# Changes to a nanobody against an EFTu-like domain-containing protein

The target is translation elongation factor EFTu-like domain-containing protein, and the sequence here may be a single domain of it.

Target sequence: MEEEIGVVMHYFTKIGVAVVKIERGSLKVGDKIHIRGHTTDFTQLVESMQVEHEPIQEATPGQSIGLKVVERVREGDKVYKIIE

Starting nanobody, numbered sequentially along the chain: EVQLQASGGGLVQAGGSLRLSCAASGRTSSIEEMAWFRQAPGKEREFVTAIYWKVDIASYTDSVKGRFTISRDNAKNTVYLEMNSLKPEDTAVYYCATQNEVEFFGRFKPENADYWGQGTQVTVSS

Co-folded model of the target and the binder:
Amino acid sequence: MEEEIGVVMHYFTKIGVAVVKIERGSLKVGDKIHIRGHTTDFTQLVESMQVEHEPIQEATPGQSIGLKVVERVREGDKVYKIIE
Amino acid sequence: EVQLQASGGGLVQAGGSLRLSCAASGRTSSIEEMAWFRQAPGKEREFVTAIYWKVDIASYTDSVKGRFTISRDNAKNTVYLEMNSLKPEDTAVYYCATQNEVEFFGRFKPENADYWGQGTQVTVSS
């Protein structure tokens, strides 16, 4: 079961970080996510998130966060929280 | 090969407003983040605010939150700083800077800047 929680706004290629706007639900360190788009389809655990360059443990709607990602993502890719 | 032109400084009374501009030219596609720093006499240059070049997300030092707003005009390659409710302690030379690479943790640091603009003086009288 997957819940769409946000969208990729930008990708910093040198550090492997997606900027993700959280639109609904919540996202926590330790959650499993699925990132999907036209050229993107992979899953990962959430290991590290930040807001204003400071670590956070939970992201909520309205926040735009930096999220370490294991593969390249593109603007417009959707982020899903995997819920068992 | 990025040039930055800061402008908009001036003298203003406490409680007043100013708008600073930082126009970028040259290889602006390499820019990832633009920031404003300020330096008061006898003090080190300090971070004020930053905005990502390619996505509209900003950060602010605590002392300016709610009073200053950074924004970007994509068509003009220009970043603005709207300064409201100005206080005498806001008096400083304001510098814009860019970096081509961002850090995951830690704000934009002066030593990591790739390019600096010339300063523009802001003076807030009581």

All structures here are generated by a model, and all effects on binding are predicted from them rather than measured.

1. With Glu32→Asp in place, the binder is predicted to outbind its parent, the starting nanobody. In CDR1, Glu32 hydrogen-bonds to target His10 and rests against target Phe12; the shorter Asp keeps only the Phe12 contact. Elsewhere, hydrogen bonds form from binder Glu33 to target His53 and from the binder's Asn100 backbone to target Lys14. Binder Glu101 loses its salt bridge to that lysine, and binder Gly106 loses a backbone hydrogen bond to target His53. The gain may come from this wider rearrangement. Asp32 is carried forward into the new parent.

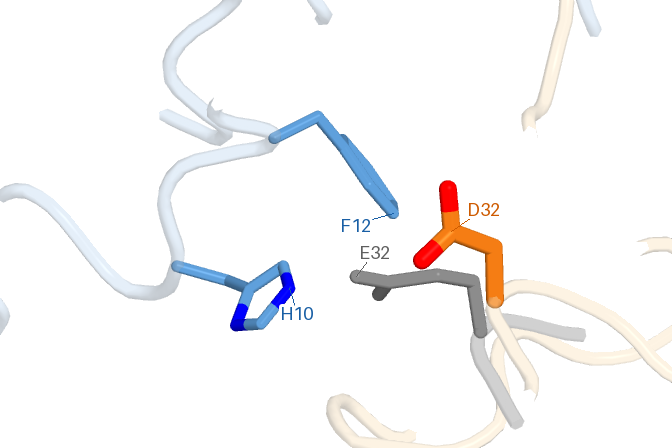
Glu32→Asp beside target His10 and Phe12, with the old side chain in gray, the new one in orange and target residues in blue. Throughout, dashed lines are the polar contacts of just the one model drawn; a bond that most other predictions lack is treated as absent in the text.

2. The predicted interaction with the target is essentially unaffected by Glu103→Asn. This CDR3 residue hydrogen-bonds to target His53 through its backbone before and after, which may be why exchanging an acid for an amide matters little. Binder Tyr52 loses a hydrogen bond to the same histidine with no evident net cost. The parent keeps Glu103.

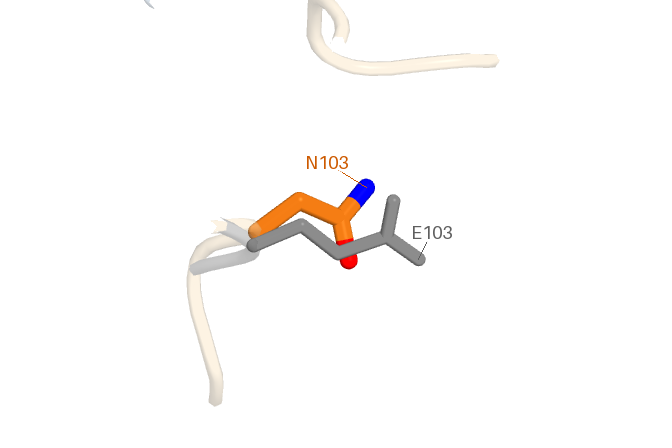
Glu103→Asn, with no target residue near enough to be drawn.

3. The variant with Phe104→Met and Phe105→Pro looks like a far worse binder than the parent in the prediction. In CDR3, Phe104 lies across target Val17, Ser48, Met49, Gln50, Gly66, Leu67 and Lys68, with a backbone hydrogen bond to Gln50. Its neighbor Phe105 covers target Gln50, Glu54 and Pro55. The variant cannot be placed reliably on the target, so its contacts are unknown. Both aromatic rings are gone and proline restricts the backbone, but the two changes cannot be judged separately. Neither is kept.

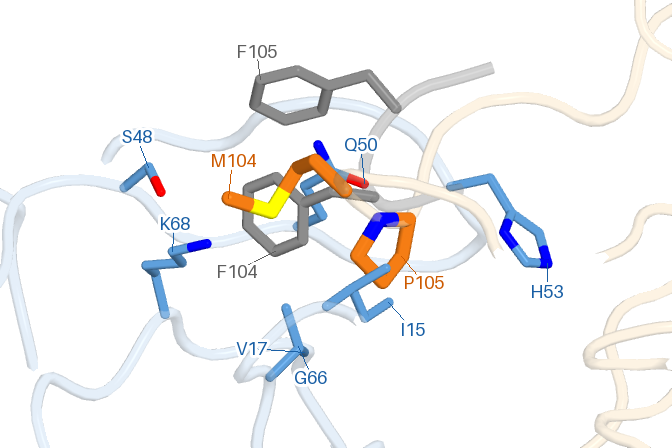
Phe104→Met and Phe105→Pro among target residues including Val17, Gln50, His53 and Lys68.

4. If Ala58→Val and Phe104→Trp go ahead, the parent is expected to be the better binder by far. Ala58, in CDR2, only grazes target Glu52, whereas binder Phe104 has broad contact with the target's strands. No dependable bound structure emerges for the variant. Tryptophan may be too bulky for the space phenylalanine fills, though Val58 could also contribute. Both changes are dropped.

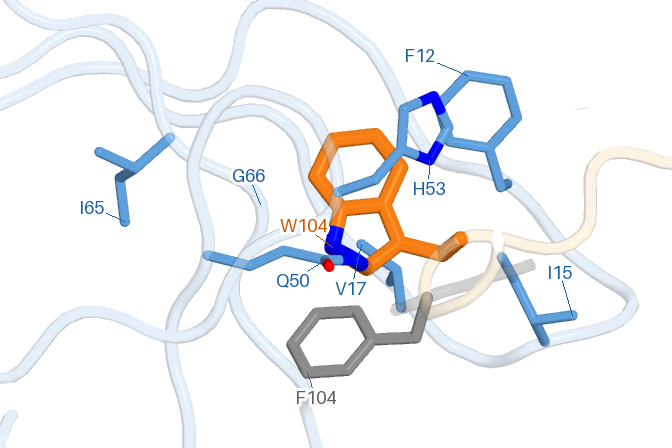
Phe104→Trp with target residues including Phe12, Val17, Gln50 and Gly66.

5. With Lys54→His in place, the modelled binder appears to outbind the parent. Both side chains at this CDR2 position lean on target His10, and no contact is gained or lost. A compact, mostly neutral ring may suit the target histidine better than a flexible, charged chain, but the contacts alone do not explain the gain. His54 is carried forward.

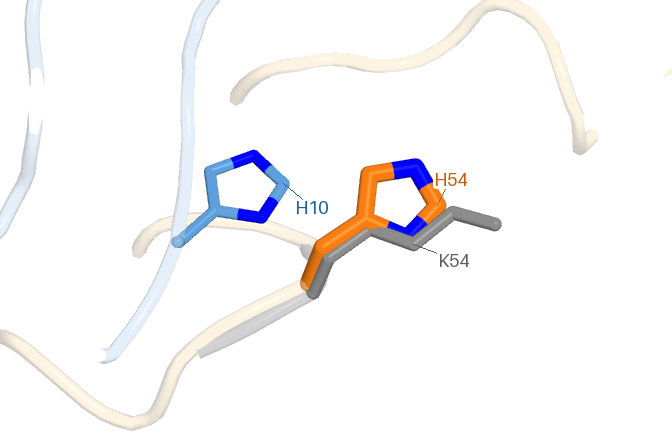
Lys54→His next to target His10.

6. With Asn100→Tyr and Arg107→Lys, both in CDR3, the predicted interaction suffers. Tyr100 retains the backbone hydrogen bond to target Lys14. Arg107 only skims target His53, and Lys107 is similarly loose against target Glu52, His53 and Glu54. These contacts do not account for the decline or show which change causes it. The parent stands.

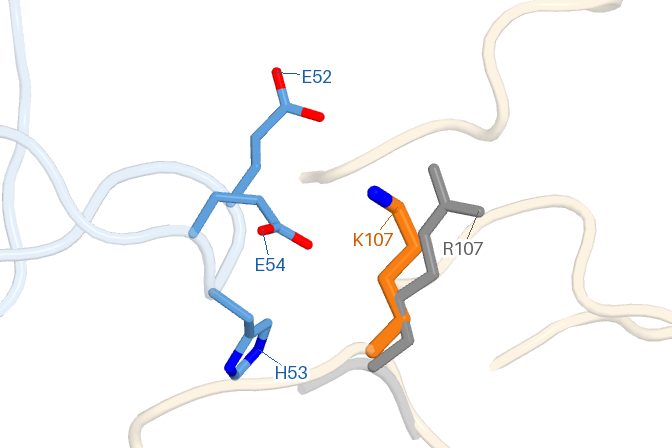
Arg107→Lys near target Glu52, His53 and Glu54.

7. As modelled, the Phe105→Leu variant looks like neither a better nor a worse binder than the parent. Leucine meets target Gln50, Glu54 and Pro55 just as phenylalanine does, suggesting that this patch accepts hydrophobic bulk without an aromatic ring. Binder Glu33 loses its hydrogen bond to target His53, with no clear penalty. Phe105 stays.

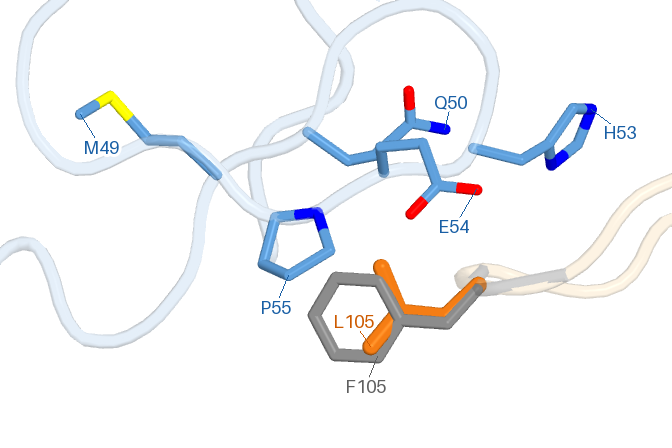
Phe105→Leu with target Met49, Gln50, His53, Glu54 and Pro55.

8. If Asp32→Glu and Gly106→Arg go ahead, the parent is predicted to remain the better binder. Glu32 recovers its hydrogen bond to target His10 and still touches target Phe12. In CDR3, Arg106 keeps a backbone hydrogen bond to target His53 but lacks glycine's backbone-to-backbone pairing with it. That histidine also loses its hydrogen bond with binder Glu33 and its packing against binder Tyr52, and the bond from binder Asn100 to target Lys14 disappears. Undoing step 1 and disturbing the backbone pairing could both contribute. Neither change is kept.

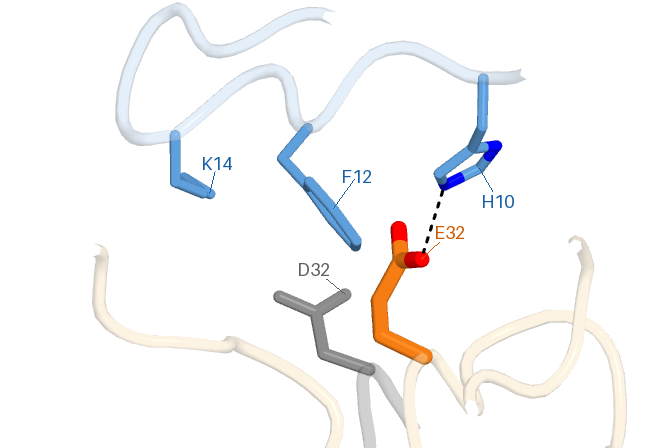
Asp32→Glu beside target His10, Phe12 and Lys14.

9. With Phe104→Leu in place, the binder is predicted to underperform the parent. Leucine still touches target Val17 and Gln50 and keeps the backbone hydrogen bond to Gln50. It no longer reaches target Ser48, Met49, Gly66 or Lys68, and a backbone hydrogen bond to target His53 is lost. Hydrophobicity alone seems insufficient here: a flat ring probably covers these strands better than a short, branched chain. Phe104 stays.

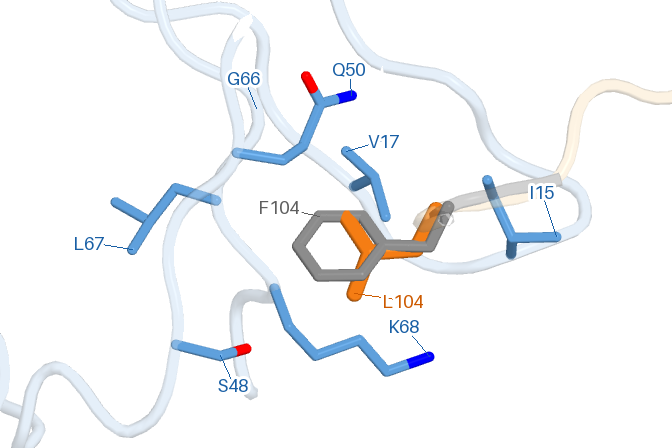
Phe104→Leu among target residues including Val17, Ser48, Gln50, Gly66 and Lys68.

10. The computed interaction between the target and the Gly106→Tyr variant suffers badly. The parent's Gly106 pairs its backbone with that of target His53, while the variant has no trustworthy placement. Glycine permits close approaches and backbone angles that other residues resist, and the loop may depend on this. That would also fit the pairing lost with arginine in step 8. The change is dropped.

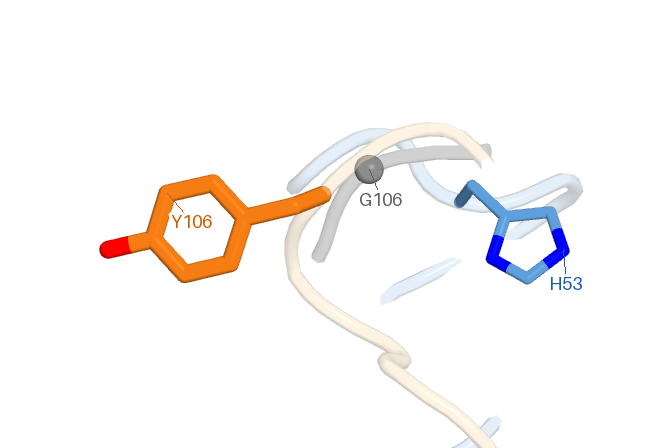
Gly106→Tyr next to target His53.

11. The Phe104→Gln variant looks like a far worse binder than the parent in the model. It yields no reliable complex to compare with the ring's contacts around target Val17, Gln50 and Gly66. Glutamine is flexible and polar, and burying its amide without hydrogen-bond partners is costly, which may be why it fares worse than leucine. The parent is retained.

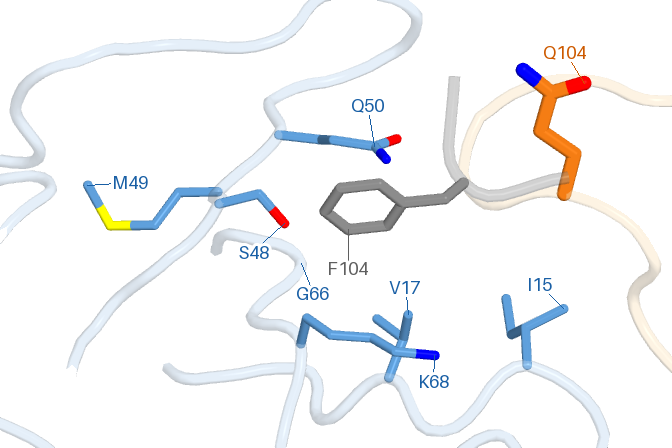
Phe104→Gln with target residues including Val17, Met49, Gln50 and Gly66.

12. If Asn112→Glu goes ahead, the parent is expected to be much the better binder. Asn112, late in CDR3, has no persistent contact with the target, yet the variant cannot be positioned with any certainty. Interface contacts do not explain this. One possibility is that Asn112 helps hold the loop in its binding shape. It remains in the parent.

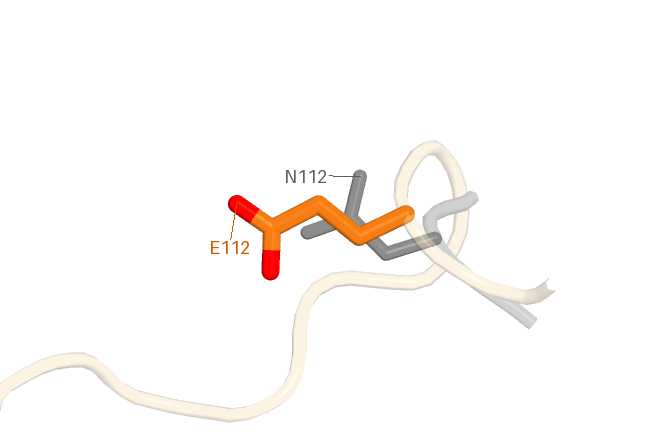
Asn112→Glu, with no target residue close enough to appear.

13. With Glu103→Ser in place, the binder is predicted to outbind the parent. The backbone hydrogen bond to target His53 persists, binder Glu101 gains contact with target Ile15, and binder Glu33 loses its hydrogen bond to target His53. Asparagine also removes the charge but brings no gain in step 2, so serine's small size may be what helps the loop settle. Ser103 is carried forward.

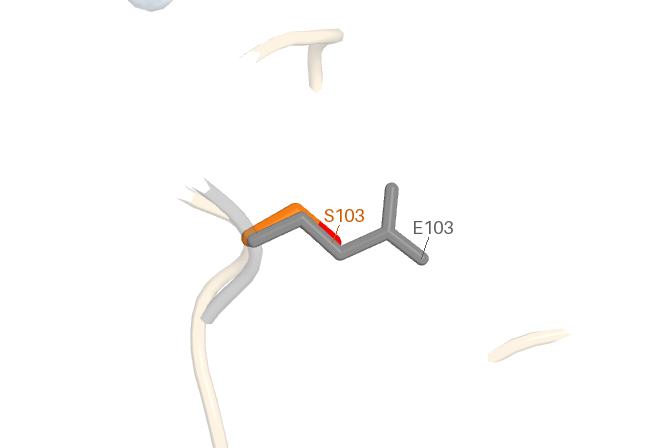
Glu103→Ser, with no target residue within drawing range.

14. The predicted interaction between the target and the Gly106→Asp variant suffers severely. The parent's backbone pairing with target His53 gives way to an uncertain placement. Aspartate might be repelled by target Glu52 and Glu54, but the arginine and tyrosine variants also lose ground, so a need for glycine is the simpler inference. Gly106 stays.

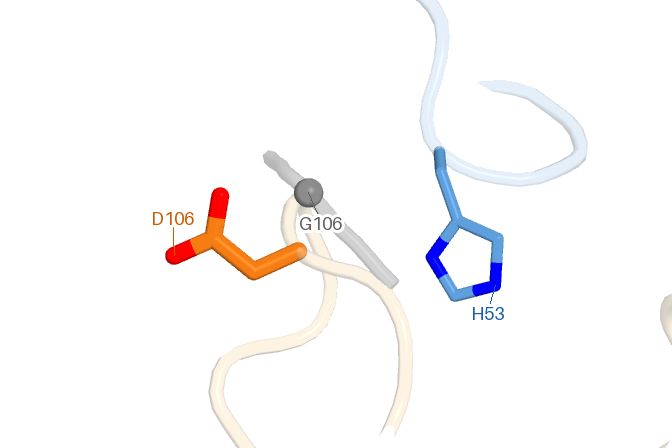
Gly106→Asp next to target His53.

15. The Phe104→Gln variant, now made on the parent carrying Ser103, again looks like a far worse binder in the prediction. As in step 11, no credible bound arrangement emerges. Serine next door apparently cannot make up for removing the ring that spans target Val17, Gln50 and their neighbors. The change is dropped.

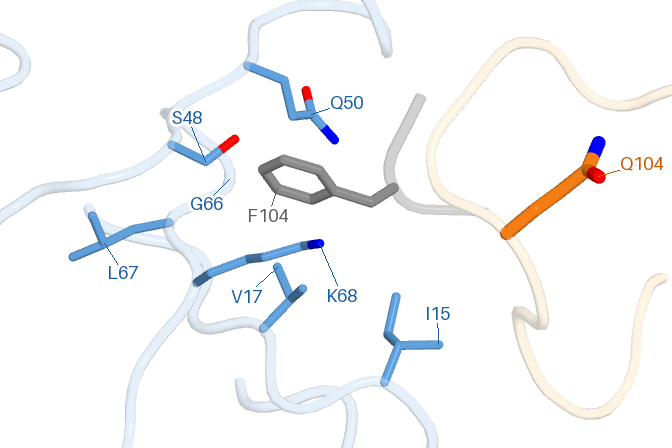
Phe104→Gln laid onto the earlier design's pose, with target residues including Val17, Gln50, Gly66 and Lys68.

16. If Ile57→Val and Phe105→Tyr go ahead, the parent is predicted to be outperformed as a binder. In CDR2, Ile57 sits against target Ser64, whereas the smaller valine only brushes target Val19 and Ser64. Tyr105 preserves the contacts with target Gln50, Glu54 and Pro55. Binder Tyr52 gains contact with target Val19 and trades its hydrogen bond to target His53 for one to target Gln50. This shift may underlie the gain, but neither change can be credited alone. Both are kept.

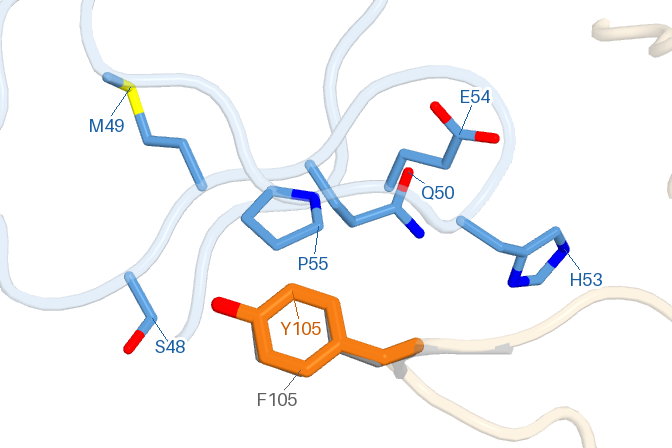
Phe105→Tyr with target residues including Gln50, His53, Glu54 and Pro55.

The best design overall is the product of step 16, which carries Glu32→Asp, Lys54→His, Ile57→Val, Glu103→Ser and Phe105→Tyr. Its interface is modelled with confidence, and it is predicted to bind far better than the starting nanobody.

Final sequence: EVQLQASGGGLVQAGGSLRLSCAASGRTSSIDEMAWFRQAPGKEREFVTAIYWHVDVASYTDSVKGRFTISRDNAKNTVYLEMNSLKPEDTAVYYCATQNEVSFYGRFKPENADYWGQGTQVTVSS

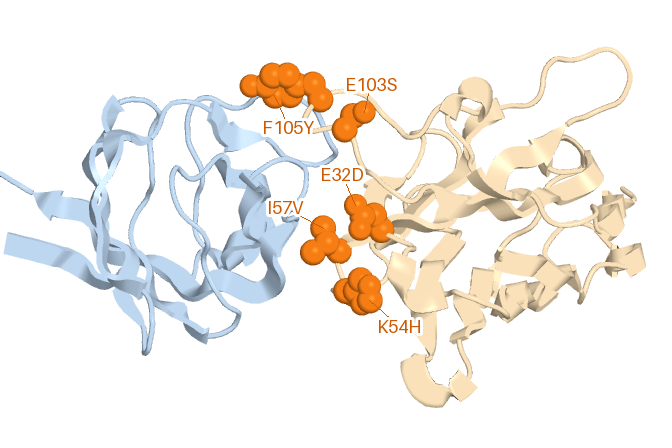
The whole final complex, with the target in pale blue, the binder in pale orange and side chains that differ from the start as orange spheres.

The predictions favor an interface built around binder residues 103 to 106, whose backbone hydrogen-bonds to target Gln50 and His53. They prefer phenylalanine at 104, covering the strands around target Val17 and Gly66, and glycine at 106. Serine does best of the residues tried at 103. Position 105 is more tolerant: phenylalanine and leucine perform alike, and tyrosine does well together with Val57.

Around this core, the predictions favor binder Asp32 against target Phe12 and binder His54 against target His10. In the final model, binder Tyr52, Val55 and Val102 add packing in the region of target His10, Phe12 and Val19, while framework Tyr60 and Lys65 make polar contacts with target Glu52, though none of these is varied. The predictions argue against leucine or glutamine at binder position 104, a side chain at 106, and glutamate at 112 despite that position's lack of steady target contact. The paired changes of steps 3, 4 and 6 are likewise disfavored.